Scientist: The target is a Nudix hydrolase domain-containing protein from Enterococcus, with this sequence: MLNKKRVAGTVILTLHDGTKKFLLHKEGDNVKLLTVELSEEQTGLASALQLLKERVHLDVTTIELVELTSGYENNQKVPLFVFEMVEDEWSNQLPSEFHWGNTSSFQHTIQQFKIEGLPYF

The starting binder is a nanobody, numbered sequentially along its chain: QVQLQESGGGLVQSGGSLRLSCAASRNGERIGHMGWYRQAPGNQRELVASINYLGITEYVDSVKGRFTISRDIAENTVYLQMNSLNPEDTAVYYCKGLRWTLDGPYAYWGKGTQVTVSS

Folding the sequences together gives this model.
């Protein structure tokens, strides 16, 4: 079994009233950041965008990359791609394994991800 | 092209406070990572504080507890609250922004604002 590199992603959703929500992945009772294995054929960004399009069913044509940082998952360093979008018809129809969490739920999730401060500054 | 403009510098007595601001141009471009560097005469430019799009901050040890970085994402603006200033904080303070694009990151620098702390 090959031990492939992984990338993580999330989306900051701006609702019509200005409220922010965050894309989270529910696995059983656990809430985590979305991750995908990096293939030899795609960049990390391409893998993250493909995950959002194909598994999360978001309209990636209106989405913007706003941050690239890193953290740890199972003691492995994992890049985190942060995207932003405005609420639309697709954002209201997430598959059941995903949901829009509030700020508190997101902060709890990224604390467990152990984000490191200044990877590119 | 993104342009960064600092303000809030000046002359202040030791023990005083200043608040620096840095606004990015409002052409719809999002700035991911923002922060402040400073350069005193004869020294290299050094990082003072930074804040990313998620609000995660970092500070150089010499300013921890005295300086606070914050940002207003909607206004593309970053602030540096500088308290308990001492003469060793005298420097030109530069704003830096890092914008993420599909082609990679681009760094932008402001022209700097002078902070002078008298004893």
């Amino acid at each position: 079994m090959l031990n492939k590199k992984r990338v993580a992603g999330t989306v900051i959703l701006t609702l019509h009233d200005g409220t922010k929500k965050f894309l989270l992945h529910k696995e059983g009772d656990n809430v985590k950041l979305l991750t995908v294995e990096l293939s030899e054929e795609q960049t990390g960004l391409a893998s993250a965008l493909q995950l959002l399009k194909e598994r999360v069913h978001l309209d990636v044509t209106t989405i913007e990359l706003v941050e690239l940082t890193s953290g740890y998952e199972n003691n492995q360093k994992v890049p985190l791609f942060v995207f932003e979008m405005v609420e639309d018809e697709w954002s209201n129809q997430l598959p059941s394994e995903f949901h829009w969490g509030n700020t508190s739920s997101f902060q709890h999730t990224i604390q467990q991800f152990k984000i490191e401060g200044l990877p590119y500054f | 092209q993104v342009q960064l403009q600092e303000s809030g510098g000046g002359l202040v007595q030791s023990g005083g406070s200043l608040r620096l601001s840095c606004a990015a141009s409002r052409n719809g471009e999002r700035i991911g990572h923002m922060g402040w560097y400073r350069q005193a005469p004869g020294n290299q430019r050094e990082l003072v504080a930074s804040i990313n799009y998620l609000g995660i901050t970092e500070y150089v040890d010499s300013v921890k507890g005295r300086f606070t970085i914050s940002r207003d994402i909607a206004e593309n603006t970053v602030y540096l609250q500088m308290n308990s200033l001492n003469p060793e904080d005298t420097a030109v303070y530069y704003c830096k922004g890092l914008r993420w694009t599909l082609d990679g990151p681009y760094a932008y620098w402001g022209k700097g604002t002078q902070v002078t702390v008298s004893s």

Colleague: All structures and outcomes here are computed predictions, and none has been tested experimentally.

Scientist: What does Y53L in the binder's CDR2 do?

Colleague: Predicted affinity falls. Tyr53 lies against the target's Ile12, Val66, Glu67 and Glu84, hydrogen bonding to Glu84 and, through its backbone, to Glu67. With leucine, the binder cannot be placed reliably. The ring and hydroxyl probably help anchor it, so Tyr53 stays.

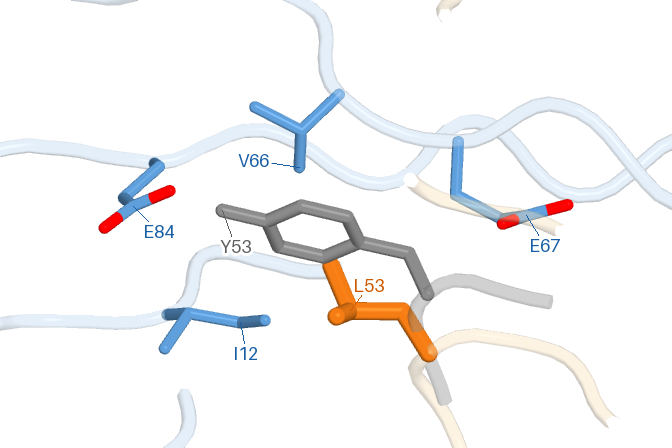
Y53L near the target's Ile12, Val66, Glu67 and Glu84, with the old side chain gray, the new one orange and target residues blue. Only one of the repeated predictions is pictured each time, with dashes for its possible hydrogen bonds; some don't hold up in repeat predictions, and the text doesn't count them.

Scientist: And W100F, in CDR3?

Colleague: This design is predicted to bind more tightly. Both rings cover the target strand from Leu65 to Leu68, though phenylalanine gives up tryptophan's hydrogen bond to Glu67. The smaller ring may simply fit better. This becomes the best design so far.

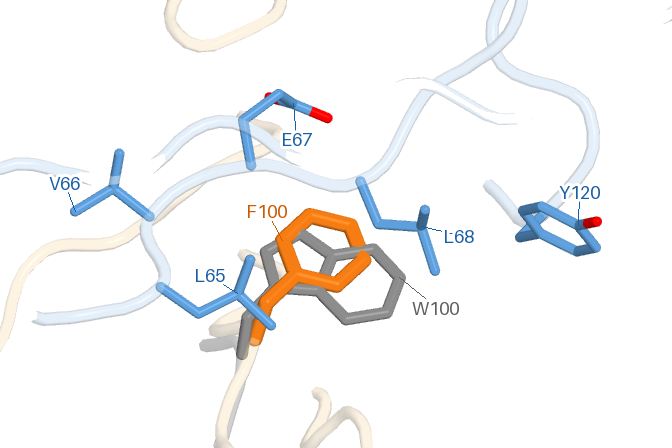
W100F beside the target's Leu65 to Leu68 and Tyr120.

Scientist: Suppose we add G35F in CDR1 and L54F in CDR2?

Colleague: The predicted effect is strongly negative. Phe35 reaches the target's Pro119, where glycine made no lasting contact, and Phe54 adds Ile115 to leucine's partners, Val82 and Phe106. The binder's Ser50 gains a hydrogen bond to the target's Gly117 backbone, but Asn52 leaves the target's Glu67. Crowding from either ring could be responsible, and neither is kept.

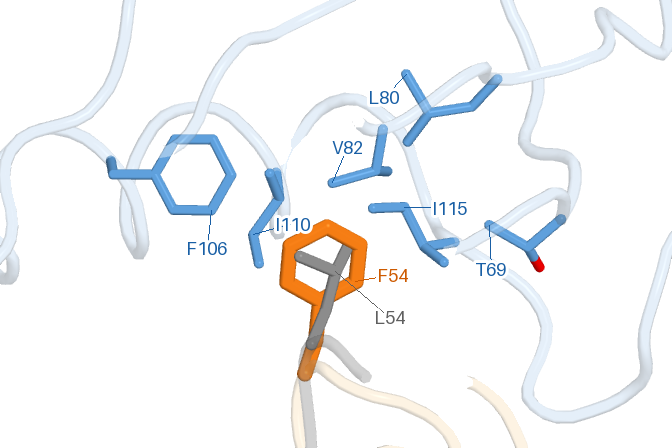
L54F among target residues including Val82, Phe106 and Ile115.

Scientist: Back in CDR3, what about F100I?

Colleague: Predicted affinity falls sharply, and no dependable binding arrangement emerges. Isoleucine is hydrophobic too, but its short, branched side chain probably cannot cover the target's Leu65 to Leu68 as a flat ring does.

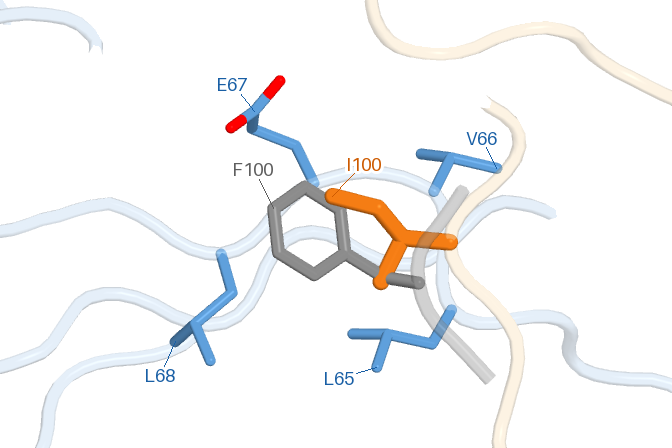
F100I with the target's Leu65 to Leu68.

Scientist: And F100K?

Colleague: That design is predicted to bind much more weakly, again with uncertain placement. Lysine might in principle pair with the target's Glu67, but a flexible, charged chain seems a poor replacement for a ring on this largely nonpolar stretch.

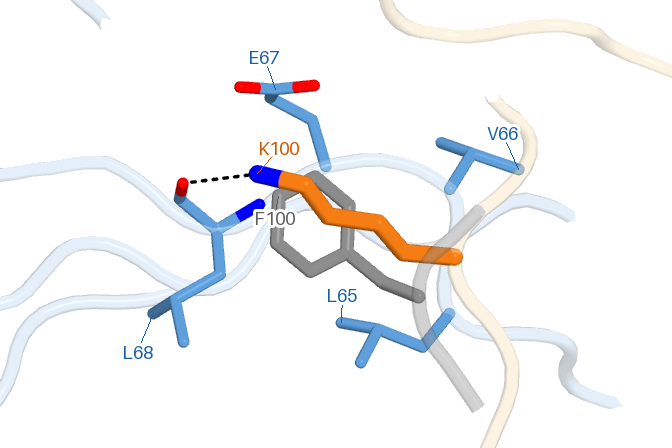
F100K alongside the target's Leu65 to Leu68.

Scientist: How does F100Y compare?

Colleague: Predicted affinity is about unchanged. Tyrosine covers the same target residues and hydrogen bonds to the Leu68 backbone, while the binder's His33 gains a backbone hydrogen bond to the target's Glu67. The new bonds may only repay the cost of taking a hydroxyl out of water. Phe100 stays.

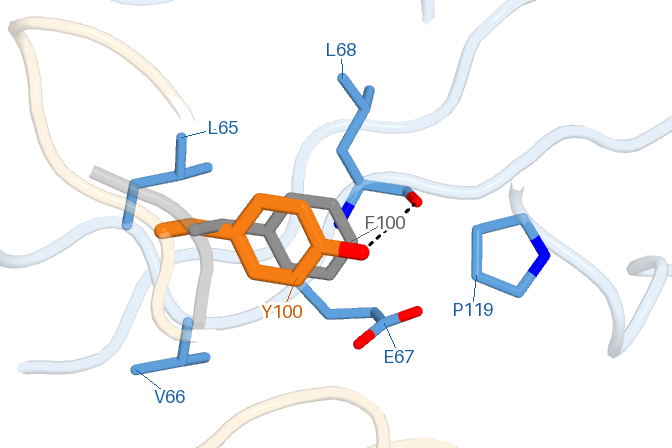
Position 100 with F100Y, near the target's Leu65 to Leu68 and Pro119.

Scientist: What happens with E29V and R30K together in CDR1?

Colleague: Predicted affinity rises. Lys30 keeps arginine's contact with the target's Val66 and its salt bridge to Glu84, and also reaches Glu64. Neither residue at position 29 touches the target consistently, though removing a negative charge near this acidic patch could help. The credit cannot be divided, and both enter the best design so far.

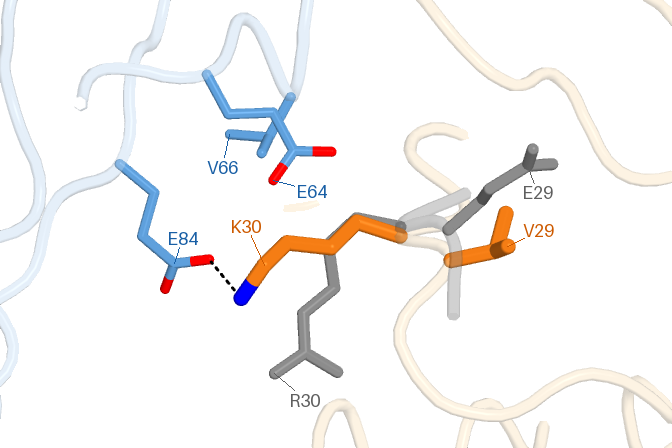
R30K and E29V with the target's Glu64, Val66 and Glu84.

Scientist: What about Y53E with L98G in CDR3?

Colleague: The predicted effect is large and negative. The binder docks differently, with Glu53 close to the like-charged Glu67 of the target and tyrosine's hydrogen bonds gone. Gly98 also loses leucine's contacts with the target's Pro119 and Phe121. Repulsion and lost packing may both contribute, and the pair is dropped.

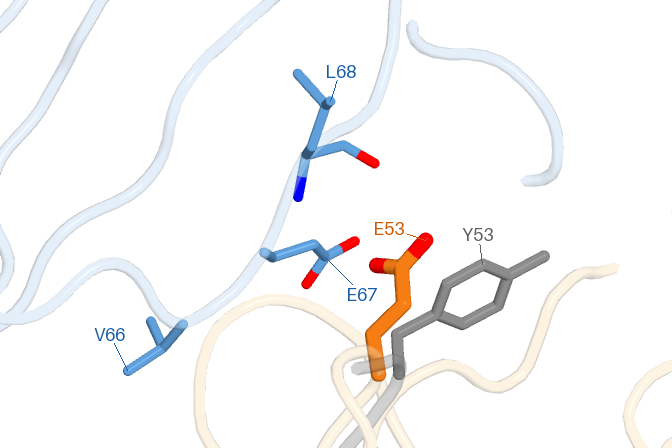
Y53E near the target's Val66, Glu67 and Leu68, with the old binder overlaid on the new pose.

Scientist: And K30R combined with Y53D?

Colleague: Predicted affinity falls steeply, leaving no trustworthy model of the contacts. Arg30 made a salt bridge in earlier designs, so I suspect Asp53 more: it replaces a ring with a negative charge where the target presents Glu67 and Glu84. The two effects are not separated, though.

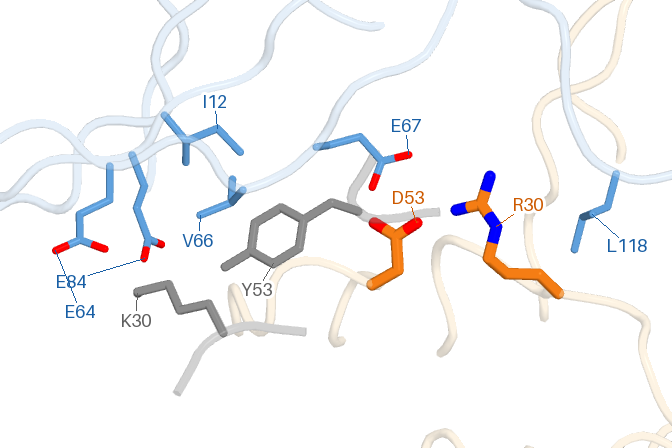
Y53D and K30R with target residues including Glu64, Val66, Glu67 and Glu84.

Scientist: How does K30N fare with E58L in CDR2?

Colleague: The design is predicted to bind far more weakly, and its position on the target is unresolved. Asparagine lacks the charge for Lys30's salt bridge to the target's Glu84. Glu58 touches the target's Gly117 and Leu118 and hydrogen bonds to the Gly117 backbone, a bond leucine's side chain cannot make. Either loss could matter.

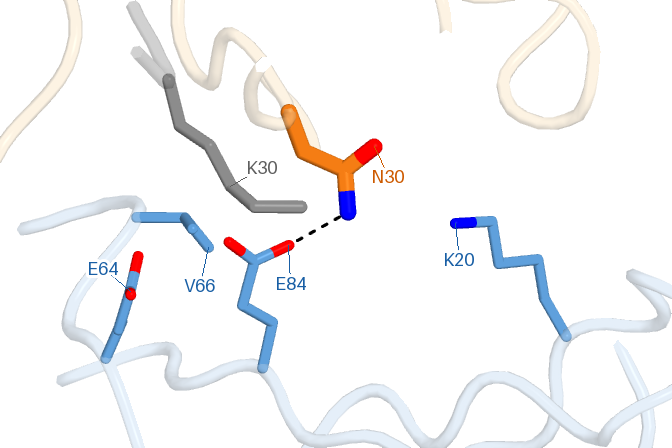
K30N near the target's Lys20, Glu64, Val66 and Glu84.

Scientist: What of Y53F with L102I in CDR3?

Colleague: Here the predicted effect is strongly negative. Phe53 retains the target's Ile12, Val66 and Glu67 but loses Glu84, while Ile102 meets the target's Leu45 as leucine did. The binder's His33 and Tyr37 gain contact with the target's Phe121, but hydrogen bonds to the Glu116 and Gly117 backbones disappear. The missing hydroxyl is a plausible cause, although Ile102 may share the blame.

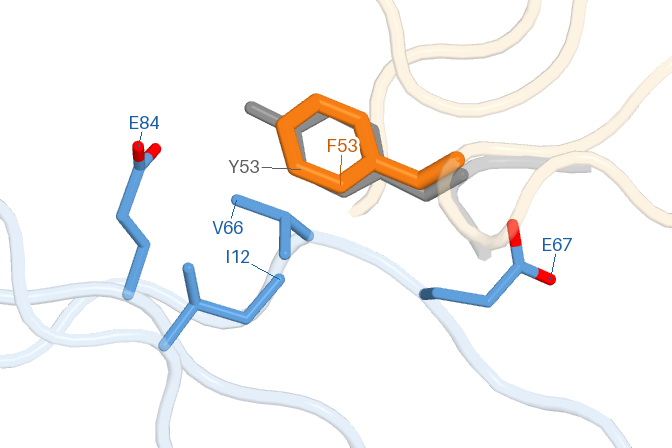
Y53F beside the target's Ile12, Val66, Glu67 and Glu84.

Scientist: And I56L in CDR2 with P105Y in CDR3?

Colleague: Predicted affinity falls. Leu56 keeps the target's Ile115 but loses Gly117, and Tyr105 meets the target's Tyr120 where proline met Phe121. Other binder residues pick up Phe121, yet His33 and Asn52 lose their hydrogen bonds to that target loop. The loop appears to sit differently, and either substitution could be the cause.

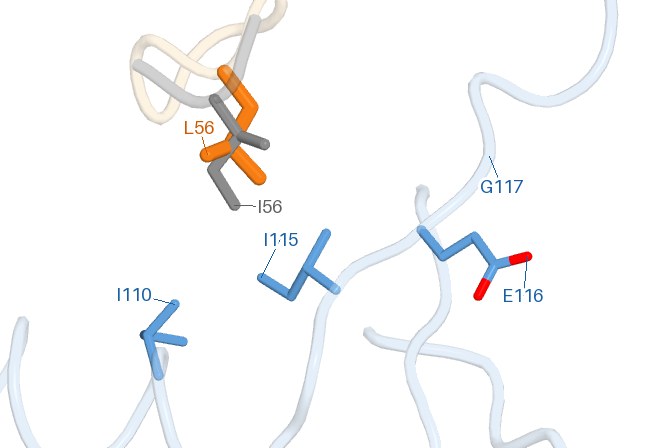
I56L with the target's Ile110, Ile115, Glu116 and Gly117.

Scientist: What does K30T do alone?

Colleague: It is predicted to bind much more weakly. Threonine still touches the target's Val66 but loses Glu64 and the Glu84 salt bridge. The hydrogen bonds from the binder's His33 and Asn52 to the target loop also vanish. As a single substitution, this is better evidence that position 30 needs a long, positive side chain.

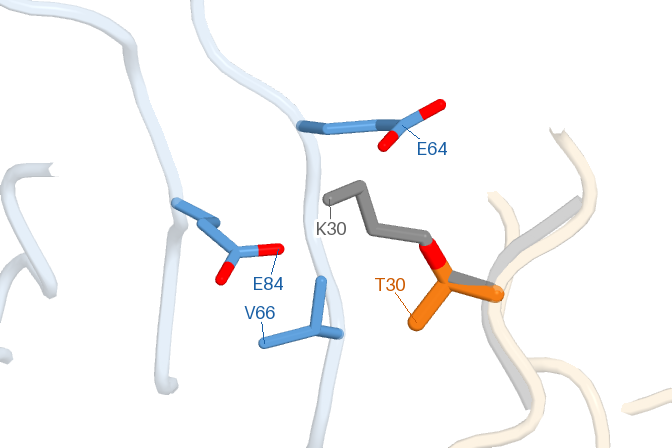
K30T near the target's Glu64, Val66 and Glu84.

Scientist: How about L54M with P105S?

Colleague: The predicted effect is roughly neutral. Met54 adds the target's Leu80 to Val82, Phe106 and Ile115, while Ser105 lets go of Phe121. The binder's His33 and Asn52 again lose their hydrogen bonds to the loop, though His33 gains one to the target's Glu67. Gains and losses may cancel, and the best design so far stands.

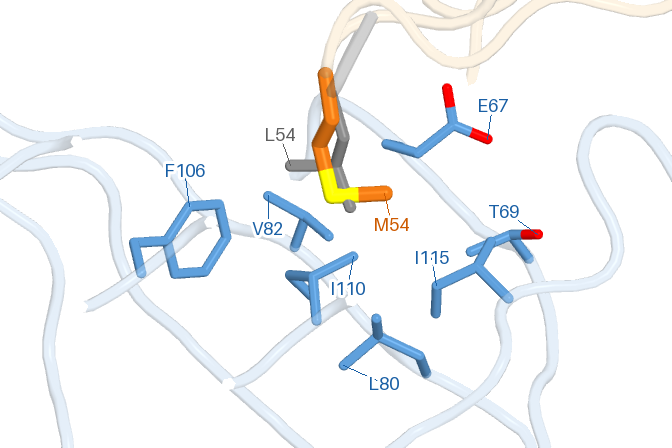
L54M among target residues including Leu80, Val82, Phe106 and Ile115.

Scientist: And S50H with Y53W, both in CDR2?

Colleague: This design is predicted to bind more weakly. Trp53 preserves the hydrogen bonds to the target's Glu67 and Glu84 but loses Ile12. His50 rests against the target's Leu118, which serine only grazed, while the binder's Glu58 loses that contact. Either larger side chain may fit less well, so neither is kept.

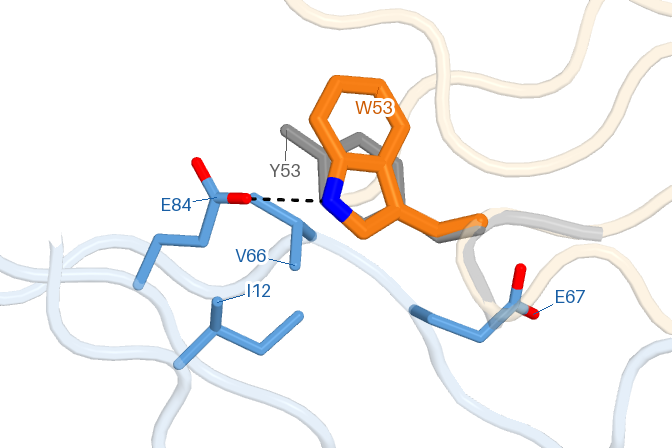
Y53W with the target's Ile12, Val66, Glu67 and Glu84.

Scientist: What do L98I and L102F do in CDR3?

Colleague: The predicted effect is positive. Ile98 keeps the target's Pro119 but gives up Phe121. Leu102 touched only the target's Leu45, on a helix, whereas Phe102 also reaches Ile63 and Leu65. Wider coverage of this hydrophobic patch is the likely reason, though neither substitution appears alone. Both join the best design so far.

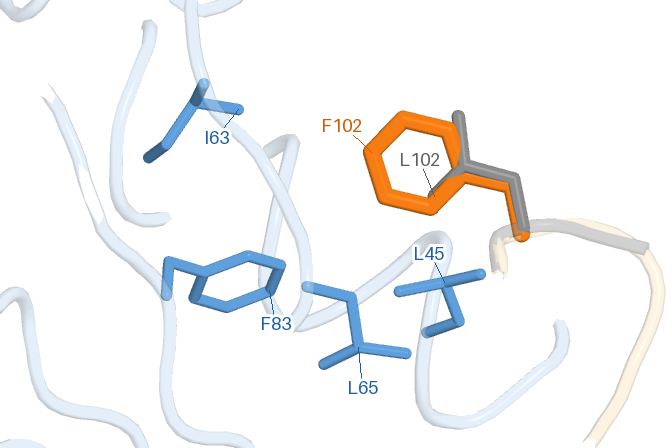
L102F beside the target's Leu45, Ile63, Leu65 and Phe83.

Scientist: And N52T in CDR2?

Colleague: Predicted affinity falls. Threonine keeps the target's Glu67 and touches Gly117, but loses asparagine's hydrogen bond to the Glu116 backbone. The binder's Leu54 and Ile56 also lose the target's Ile115 and Gly117, respectively. The longer amide seems to hold CDR2 against this loop, so Asn52 stays.

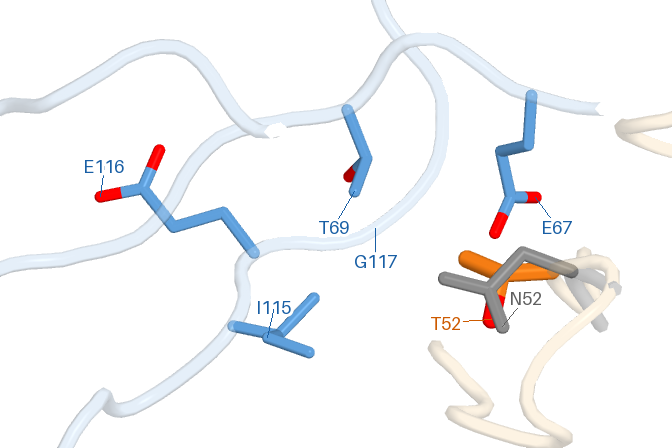
N52T near the target's Glu67, Thr69 and Ile115 to Gly117.

Scientist: Which design is best overall?

Colleague: The one carrying E29V, R30K, L98I, W100F and L102F. It is predicted to bind much more tightly than the starting nanobody, with a confidently modelled interface. Its sequence is: QVQLQESGGGLVQSGGSLRLSCAASRNGVKIGHMGWYRQAPGNQRELVASINYLGITEYVDSVKGRFTISRDIAENTVYLQMNSLNPEDTAVYYCKGIRFTFDGPYAYWGKGTQVTVSS

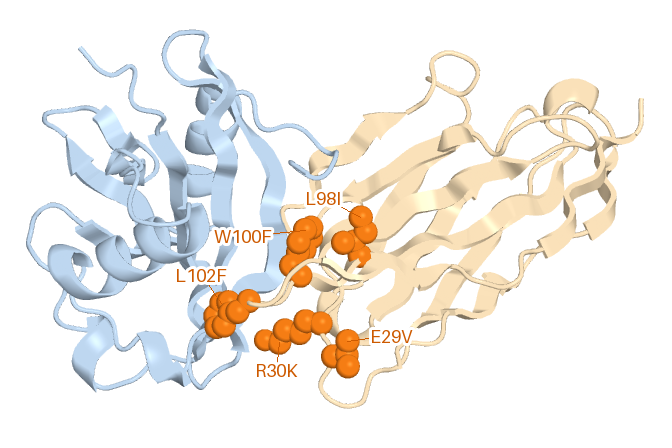
The final complex, with the target pale blue, the binder pale orange and side chains that differ from the start as orange spheres.

Scientist: So what does this target want from a binder?

Colleague: Along the target's Glu64 to Leu68 strand and nearby Glu84, the predictions favor a long, positive side chain at binder position 30, tyrosine at 53 for its ring and hydrogen bonding, and phenylalanine or tyrosine at 100. Phenylalanine at 102, favored together with Ile98, covers the target's Leu45, Ile63 and Leu65.

Leucine, or possibly methionine, at binder position 54 suits the target's Val82 and Phe106. The binder's His33, Asn52 and Glu58 supply hydrogen bonds to the target's backbone at Glu116 and Gly117, supported by nonpolar contacts from Ile56 and Ile98.

The predictions disfavor short, neutral residues at binder position 30, leucine or acids at 53, threonine at 52, nonaromatic residues at 100, and paired bulky additions at 35 and 54 or at 50 and 53.